Side-chain replacements in a nanobody against thioredoxin

The target was thioredoxin from Chlamydiia, a small redox protein with a Trp-Cys-Gly-Pro-Cys active site. The binder, a nanobody, was modelled against that motif and the loops beside it.

Target sequence: MAESELIEQLDDGNFASFINEGVVLVDFFAEWCGPCRMLGPILKQVAEEMQGKARIAQVDIDKAQEVTAKEEIASVPTLVLYKNGEEINRIVGLKDADALSRLISSAL

Starting nanobody: QVQLQESGGGLVQAGGSLRLSCAASGRTFSDYDMGWFRQAPGKEREFVAAVDWDGTIIYNADSVKGRFTISRDNAKNTVSLQMNSLKPEDTAVYYCAAADRSRDDSHITIYWGQGTQVTVSS

In silico complex, binder last:
């Protein structure tokens, strides 16, 4: 948490307002999900690379159940790219930093 | 897709026991890791116990260790949770879950049951 100020932790209360502006990549995860845990360091790298261009956030599907249902998340990890509040793409599963950087860059 | 139906919930006195059962229908049951989760009013959903596809590996949350036992019967397509020494803090809706691991291990797809209420009175 503290070591990654660049990655915001979202819940049902702050999700909508956070994704409303700019380019935001959201990682939907669960703590009990192995591939999700492997994605953490990758997101940190991407967040550093995209500082000033795009924001990175995470949603714990066990905590943010309303958002998870509304966004129809059935698999973890799922990465959803938002631009000004609208979903423009999503990918399912563990991805490397190049894949995520290309995804984000497509919206910039 | 797998469909999951829980049963066995109810009202029980502290110190008592209940056995939850979850019947799976649809695709091959042995393809899935199975688990139990719970959610108390006003709290986040919490992992309780899980068992892998062939029953070899069992996980329990610390809060229920030694009191709850997960088991599966692949011949009957069921997973069960034996809950002993129940406490008021075990009061929750209990959900059965099935996890399908992708072949490349990149993600897990989760299928949820509808839940069964367990109430433990003091």
């Amino acid at each position: 948490m503290a070591e990654s100020e660049l990655i915001e932790q979202l819940d049902d209360g702050n999700f909508a307002s956070f994704i409303n502006e700019g380019v935001v990549l959201v990682d939907f995860f669960a703590e009990w999900c192995g591939p999700c845990r492997m994605l953490g360091p990758i997101l940190k790298q991407v967040a550093e690379e995209m500082q000033g261009k795009a924001r990175i956030a995470q949603v714990d599907i066990d905590k943010a159940q309303e958002v998870t249902a509304k966004e129809e998340i059935a698999s973890v990890p799922t990465l959803v790219l938002y631009k000004n509040g609208e979903e423009i793409n999503r990918i399912v599963g563990l991805k490397d930093a190049d894949a995520l950087s290309r995804l984000i860059s497509s919206a910039l | 897709q797998v469909q999951l139906q829980e049963s066995g919930g109810g009202l029980v006195q502290a110190g008592g026991s209940l056995r939850l059962s979850c019947a799976a229908s649809g695709r091959t049951f042995s393809d899935y890791d199975m688990g139990w989760f719970r959610q108390a009013p006003g709290k986040e959903r919490e992992f309780v116990a899980a068992v892998d596809w062939d029953g070899t590996i069992i996980y329990n949350a610390d809060s229920v260790k030694g009191r709850f036992t997960i088991s599966r019967d692949n011949a009957k397509n069921t997973v069960s949770l034996q809950m002993n020494s129940l406490k008021p803090e075990d009061t929750a809706v209990y959900y059965c879950a099935a996890a399908d691991r992708s072949r490349d291990d990149s993600h897990i797809t989760i299928y949820w049951g509808q839940g069964t209420q367990v109430t433990v009175s003091s």

Residues are numbered sequentially along each chain, without an antibody numbering scheme. Every structure here was a computer model, and every outcome a prediction drawn from it rather than a measurement.

The site centred on the target's Trp32 to Pro35, flanked by Ile61 to Gln65, Ala74 to Pro77 and Val92 to Leu94. The nanobody's third binding loop, CDR3, ran across it, forming backbone hydrogen bonds with the target's Leu94, Val76 and Ala74. From the nanobody's framework, Phe37 met the target's Trp32, while Gln39, Glu44 and Arg45 reached its Gln65, Lys63 and Asp62. Each round made one replacement in the best design so far, called the template, and was judged against it.

The first round put isoleucine in place of Ser106, a CDR3 residue that lay against the target's Gly93 and shared a backbone hydrogen bond with its Leu94. The variant was far less likely to bind, by the model, and was dropped. It had no reliable docked position, so there were no contacts to explain the loss.

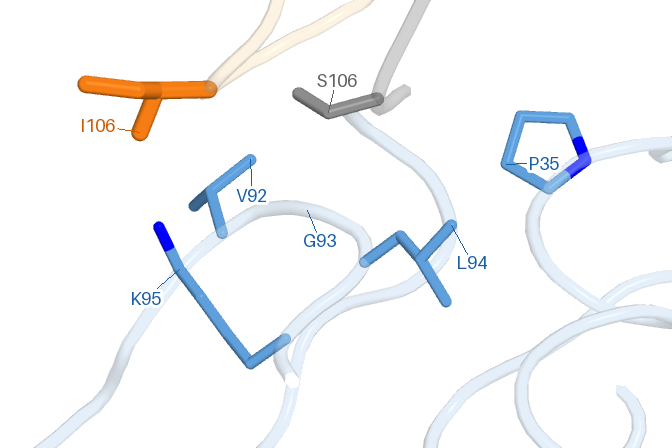
Isoleucine (orange, new) in place of Ser106 (gray, old), laid onto the template's pose, with the target's Pro35, Gly93 and Leu94 in blue. Each close-up shows one of several predicted models, with close polar atoms joined by dashes; only those that persist from model to model count as bonds in the text.

Next came glycine in place of Asp105, in CDR3, which only grazed the target's Pro35. Predicted affinity increased, and this variant became the template. Glycine was just as marginal a contact, but the binder's Arg45 gained a hydrogen bond to the backbone of the target's Ile61. Shedding a charge or freeing the loop's backbone may have let the nanobody settle better.

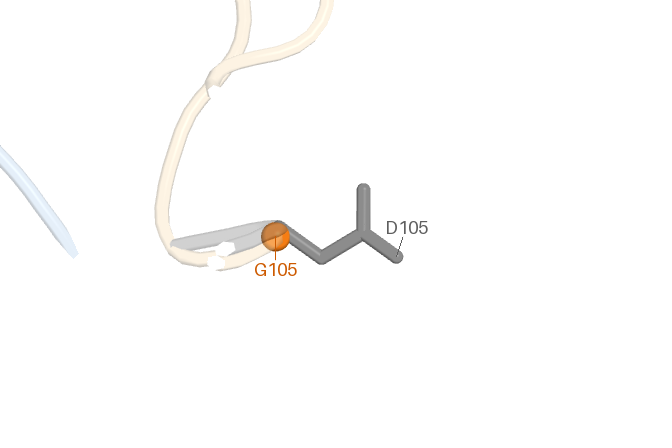
Glycine in place of Asp105, with no target residue near enough to draw.

The third round tried histidine in place of Thr109, a CDR3 residue hydrogen-bonded to the target's Ser75. This was predicted to diminish binding sharply and was discarded. Histidine still bonded to Ser75 and also touched the target's Ala74, so the contacts alone did not explain the drop. Its ring may have been awkward to fit where the two backbones ran close together.

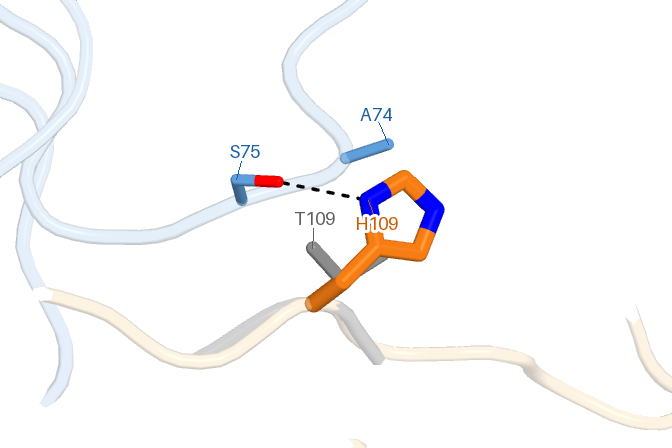
Histidine in place of Thr109, beside the target's Ala74 and Ser75.

In CDR2, threonine went in place of Ile58, which had no lasting contact with the target. The replacement was predicted to be neutral and was not kept. Threonine made no lasting contact either, so the position probably lay outside the interface.

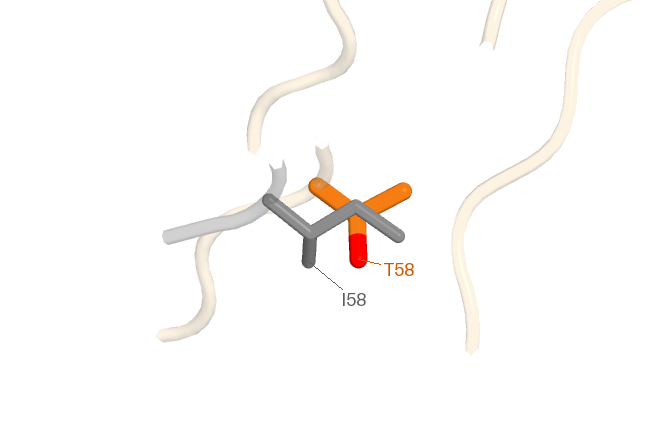
Threonine in place of Ile58, with no target residue within drawing range.

Round five put proline in place of Ser106, the residue by the target's Gly93 and Leu94. Predicted affinity decreased steeply, and serine stayed. The model found no convincing arrangement for the complex. Proline restricts the backbone and lacks an amide hydrogen, either of which could have upset the pairing with Leu94.

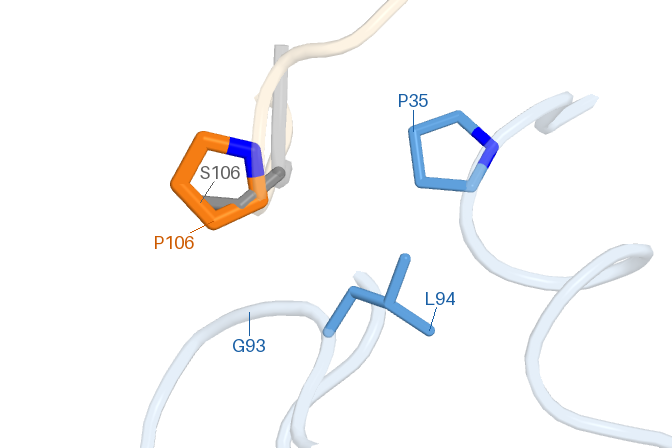
Proline in place of Ser106, near the target's Pro35, Gly93 and Leu94.

Threonine in place of Ser106 followed, at the same contact with the target's Gly93 and Leu94. The variant was predicted to bind about as tightly as the template, which stood. Threonine kept the backbone bond and rested against both residues. Since it branches at the beta carbon, as isoleucine does, branching alone could not account for the first round.

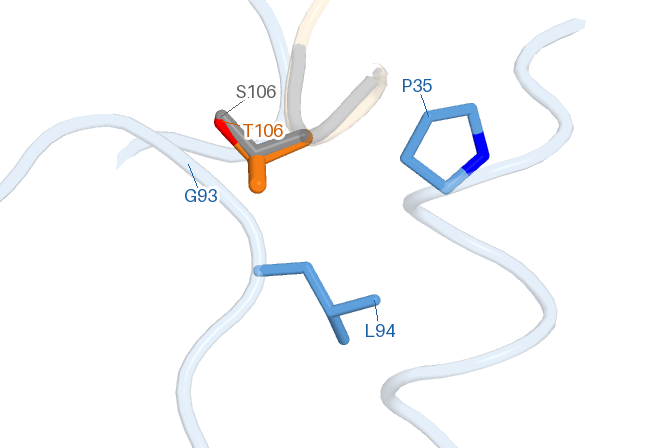
Threonine in place of Ser106, with the target's Pro35, Gly93 and Leu94.

The seventh round put phenylalanine in place of Ala99, a CDR3 residue with no steady hold on the target. This was predicted to boost binding greatly, and it entered the template. The new ring lay against the target's Trp32. It probably covered hydrophobic surface that alanine was too short to reach, adding to the cluster that the binder's Phe37 and Ile110 formed around that tryptophan.

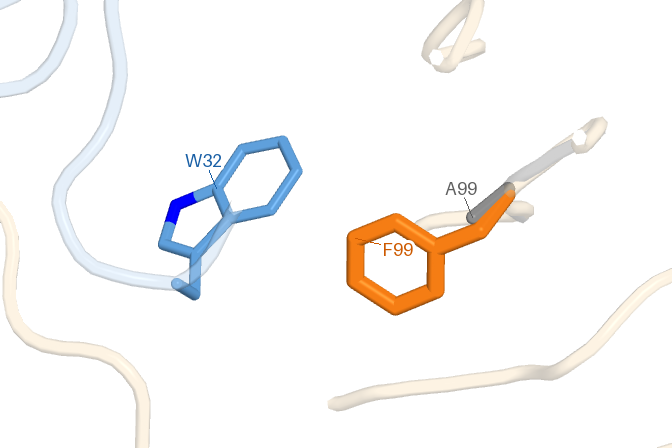
Phenylalanine in place of Ala99, next to the target's Trp32.

Then came lysine in place of Ile110, which leaned on the target's Trp32 and made the backbone bond to its Ala74. The replacement was predicted to be strongly deleterious and was set aside. No dependable binding pose emerged. A likely cause was the exchange of a compact hydrophobic group for a flexible, charged one that would be costly to bury beside tryptophan.

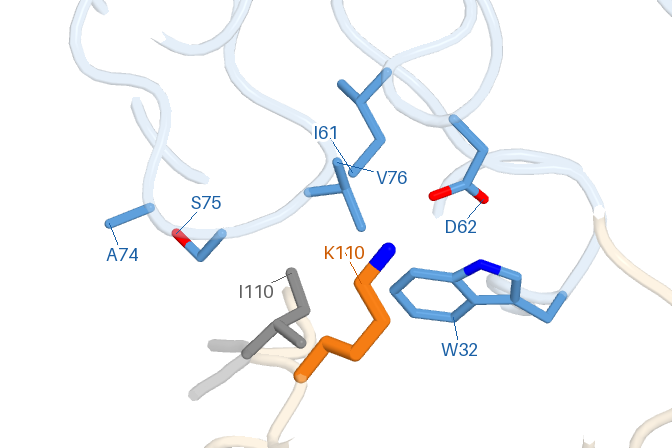
Lysine in place of Ile110, among the target's Trp32, Asp62, Ala74 and Val76.

Round nine put tyrosine in place of His107, a CDR3 residue resting on the target's Val92 and Gly93. The variant was predicted to bind more tightly and became the template, joining Gly105 and Phe99. Tyrosine kept both contacts and reached the target's Ser75, while the binder's Ser106 now nestled against the target's Leu94. The larger ring seemed to bridge two stretches of the target.

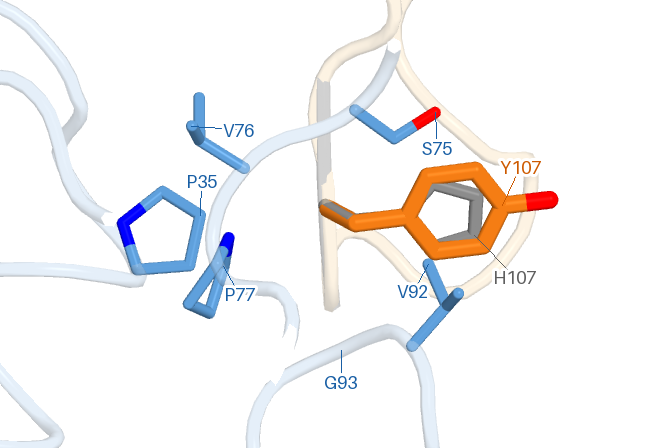
Tyrosine in place of His107, with the target's Ser75, Pro77, Val92 and Gly93.

Leucine was then tried in place of Tyr107, which spanned the target's Ser75, Val92 and Gly93. Predicted affinity decreased, so tyrosine remained. Leucine held Val92 and Gly93 but lost Ser75, and a new contact between the binder's Ile108 and the target's Pro35 did not make up for it. Like histidine, leucine apparently lacked the reach of tyrosine.

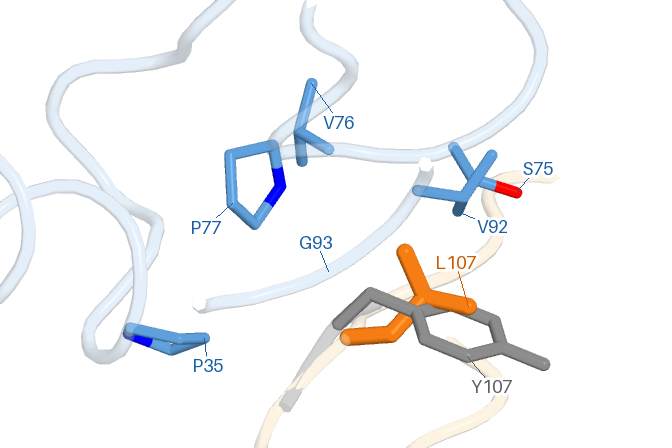
Leucine in place of Tyr107, near the target's Ser75, Val92 and Gly93.

The eleventh round put leucine in place of Ile108, which in this template sat against the target's Trp32 and Cys33 and formed the backbone bond with its Val76. By the model, the variant was much less likely to bind, and it was rejected. Its placement on the target was uncertain. Leucine is as large and hydrophobic as isoleucine but branches one carbon farther out, which suggested that shape mattered here.

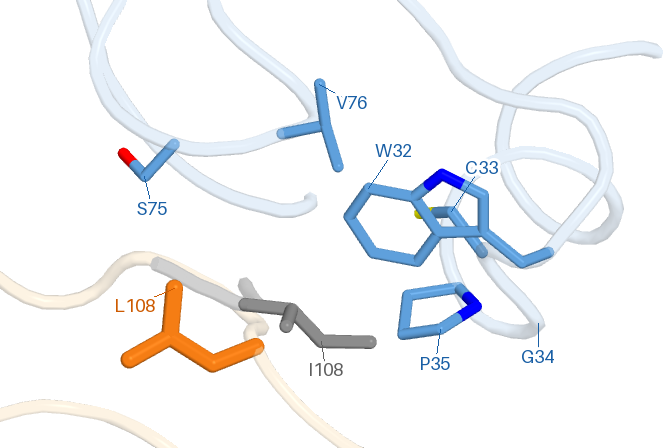
Leucine in place of Ile108, by the target's Trp32, Cys33, Pro35 and Val76.

Next was phenylalanine in place of Ser106, now touching both Gly93 and Leu94 of the target. Predicted affinity was essentially unchanged, and serine was retained. Phenylalanine made the same contacts, including the backbone bond. The position therefore seemed to work mainly through its backbone, with room for a large side chain, which left the isoleucine result unexplained.

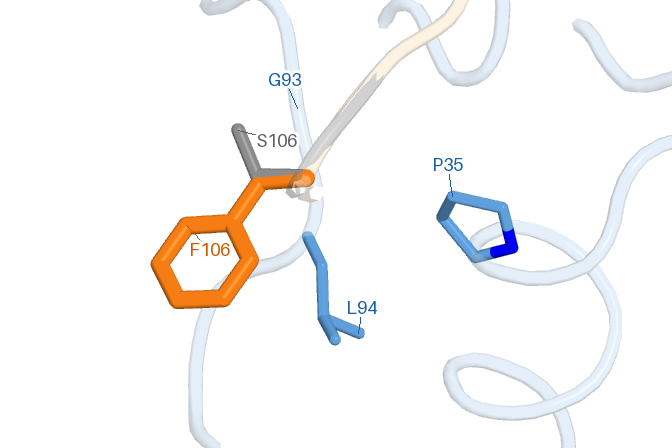
Phenylalanine in place of Ser106, beside the target's Pro35, Gly93 and Leu94.

Round thirteen tried methionine in place of Ile108, the residue contacting the target's Trp32, Cys33 and Val76. The variant was predicted to bind far more weakly and was abandoned. The modelled pose shifted, with methionine meeting the target's Met38 and Ile42 and the bond to Val76 gone. Like leucine, methionine lacks a beta branch, and it may have fitted the original spot poorly.

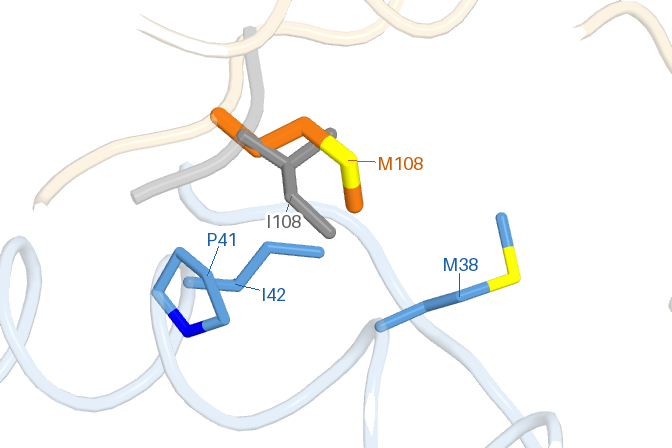
Methionine in place of Ile108, with the template laid onto the new pose, near the target's Met38, Pro41 and Ile42.

Valine then went in place of Thr109, the hydrogen-bond partner of the target's Ser75. This was predicted to be highly deleterious, and threonine stayed. The model could not place the nanobody with confidence. Valine has nearly the shape of threonine but no hydroxyl, so together with the histidine result it suggested a need for a side chain both small and polar.

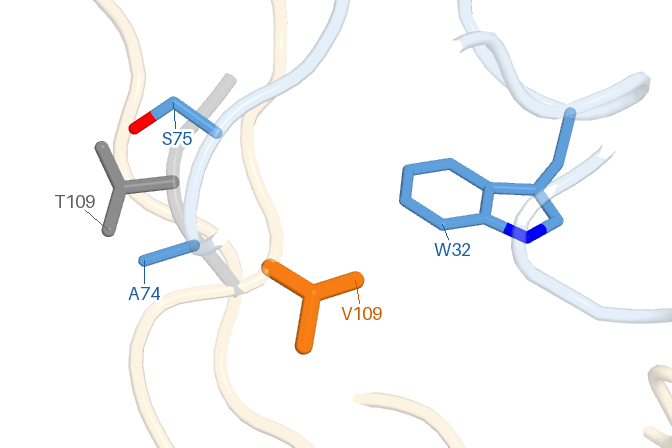
Valine in place of Thr109, laid onto the template's pose, with the target's Trp32, Ala74 and Ser75.

The fifteenth round put tyrosine in place of Phe99, whose ring lay on the target's Trp32. Predicted affinity decreased markedly, and phenylalanine was kept. Tyrosine still touched Trp32, so the contacts did not reveal the cause. Its added hydroxyl may have been crowded, or buried without a hydrogen-bond partner.

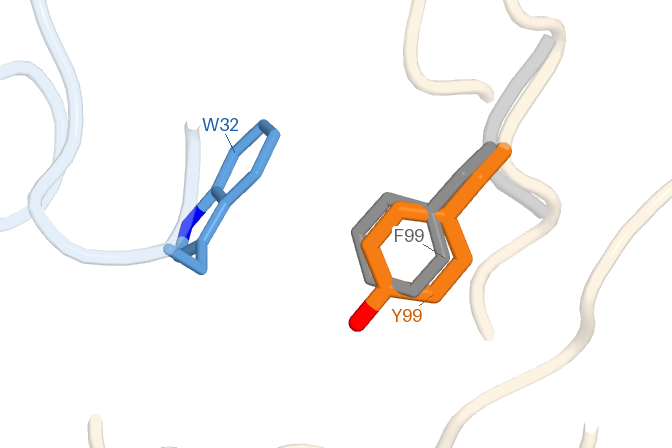
Tyrosine in place of Phe99, alongside the target's Trp32.

Valine in place of Ile108 again altered the residue at the target's Trp32, Cys33 and Val76. The replacement was predicted to be roughly neutral, and the template did not change. Valine lost the contacts with Trp32 and Cys33 but preserved the backbone bond to Val76. Beta-branched residues favor an extended backbone, so holding that bond in position may have mattered more than hydrophobic bulk.

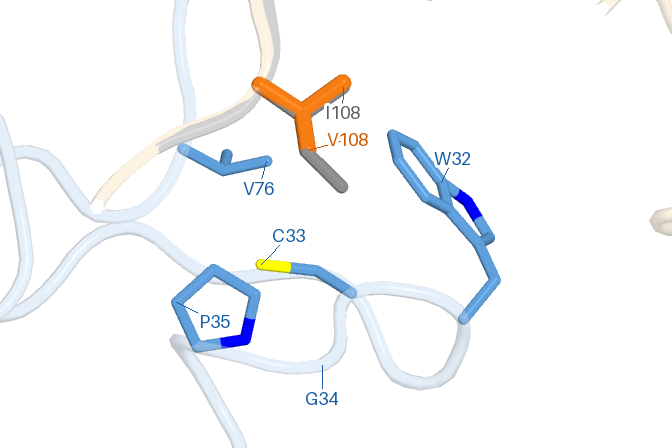
Valine in place of Ile108, near the target's Trp32, Cys33 and Val76.

Round seventeen repeated lysine in place of Ile110, still at the target's Trp32 and Ala74, in the template that now carried Tyr107. It was again predicted to diminish binding severely and was dropped. As before, no trustworthy pose was found, consistent with a charge being unwelcome in the hydrophobic cluster.

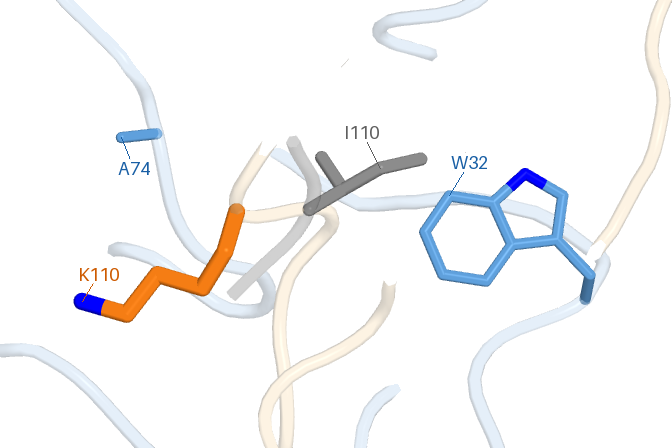
Lysine in place of Ile110, laid onto the template's pose, with the target's Trp32 and Ala74.

The best design overall was the template from round nine, with phenylalanine in place of Ala99, glycine in place of Asp105 and tyrosine in place of His107. It was predicted to bind far more tightly than the starting nanobody, through a confidently modelled interface.

Final nanobody: QVQLQESGGGLVQAGGSLRLSCAASGRTFSDYDMGWFRQAPGKEREFVAAVDWDGTIIYNADSVKGRFTISRDNAKNTVSLQMNSLKPEDTAVYYCAAFDRSRDGSYITIYWGQGTQVTVSS

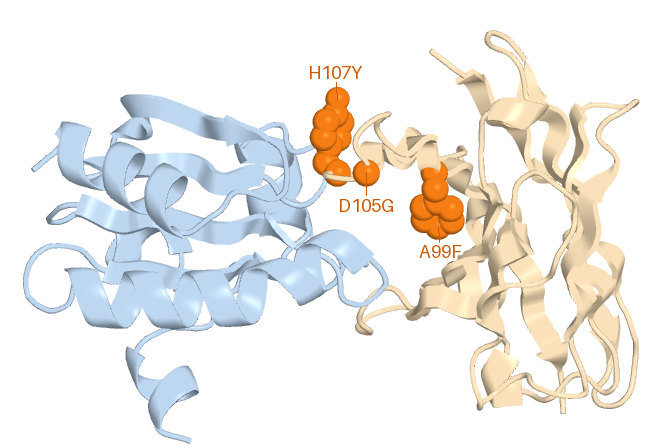
The final complex, with the target in pale blue, the binder in pale orange and the side chains that differ from the start as orange spheres.

The predictions favored a binder that surrounded the target's Trp32 with hydrophobic side chains, here Phe37, Phe47, Phe99, Ile108 and Ile110, while binder residues 106, 108 and 110 paired their backbones with the target's Leu94, Val76 and Ala74. The framework's polar contacts, including the salt bridge from Arg45 to the target's Asp62, were present at both start and finish but were never varied.

Along CDR3, the predictions favored phenylalanine at 99, glycine over aspartate at 105, a long aromatic side chain at 107, a beta-branched hydrophobic one at 108, the small, polar threonine at 109 and isoleucine at 110. Position 106 accepted serine, threonine or phenylalanine. The choices to avoid, by the model, were tyrosine at 99, proline or isoleucine at 106, leucine at 107, leucine or methionine at 108, histidine or valine at 109, and lysine at 110.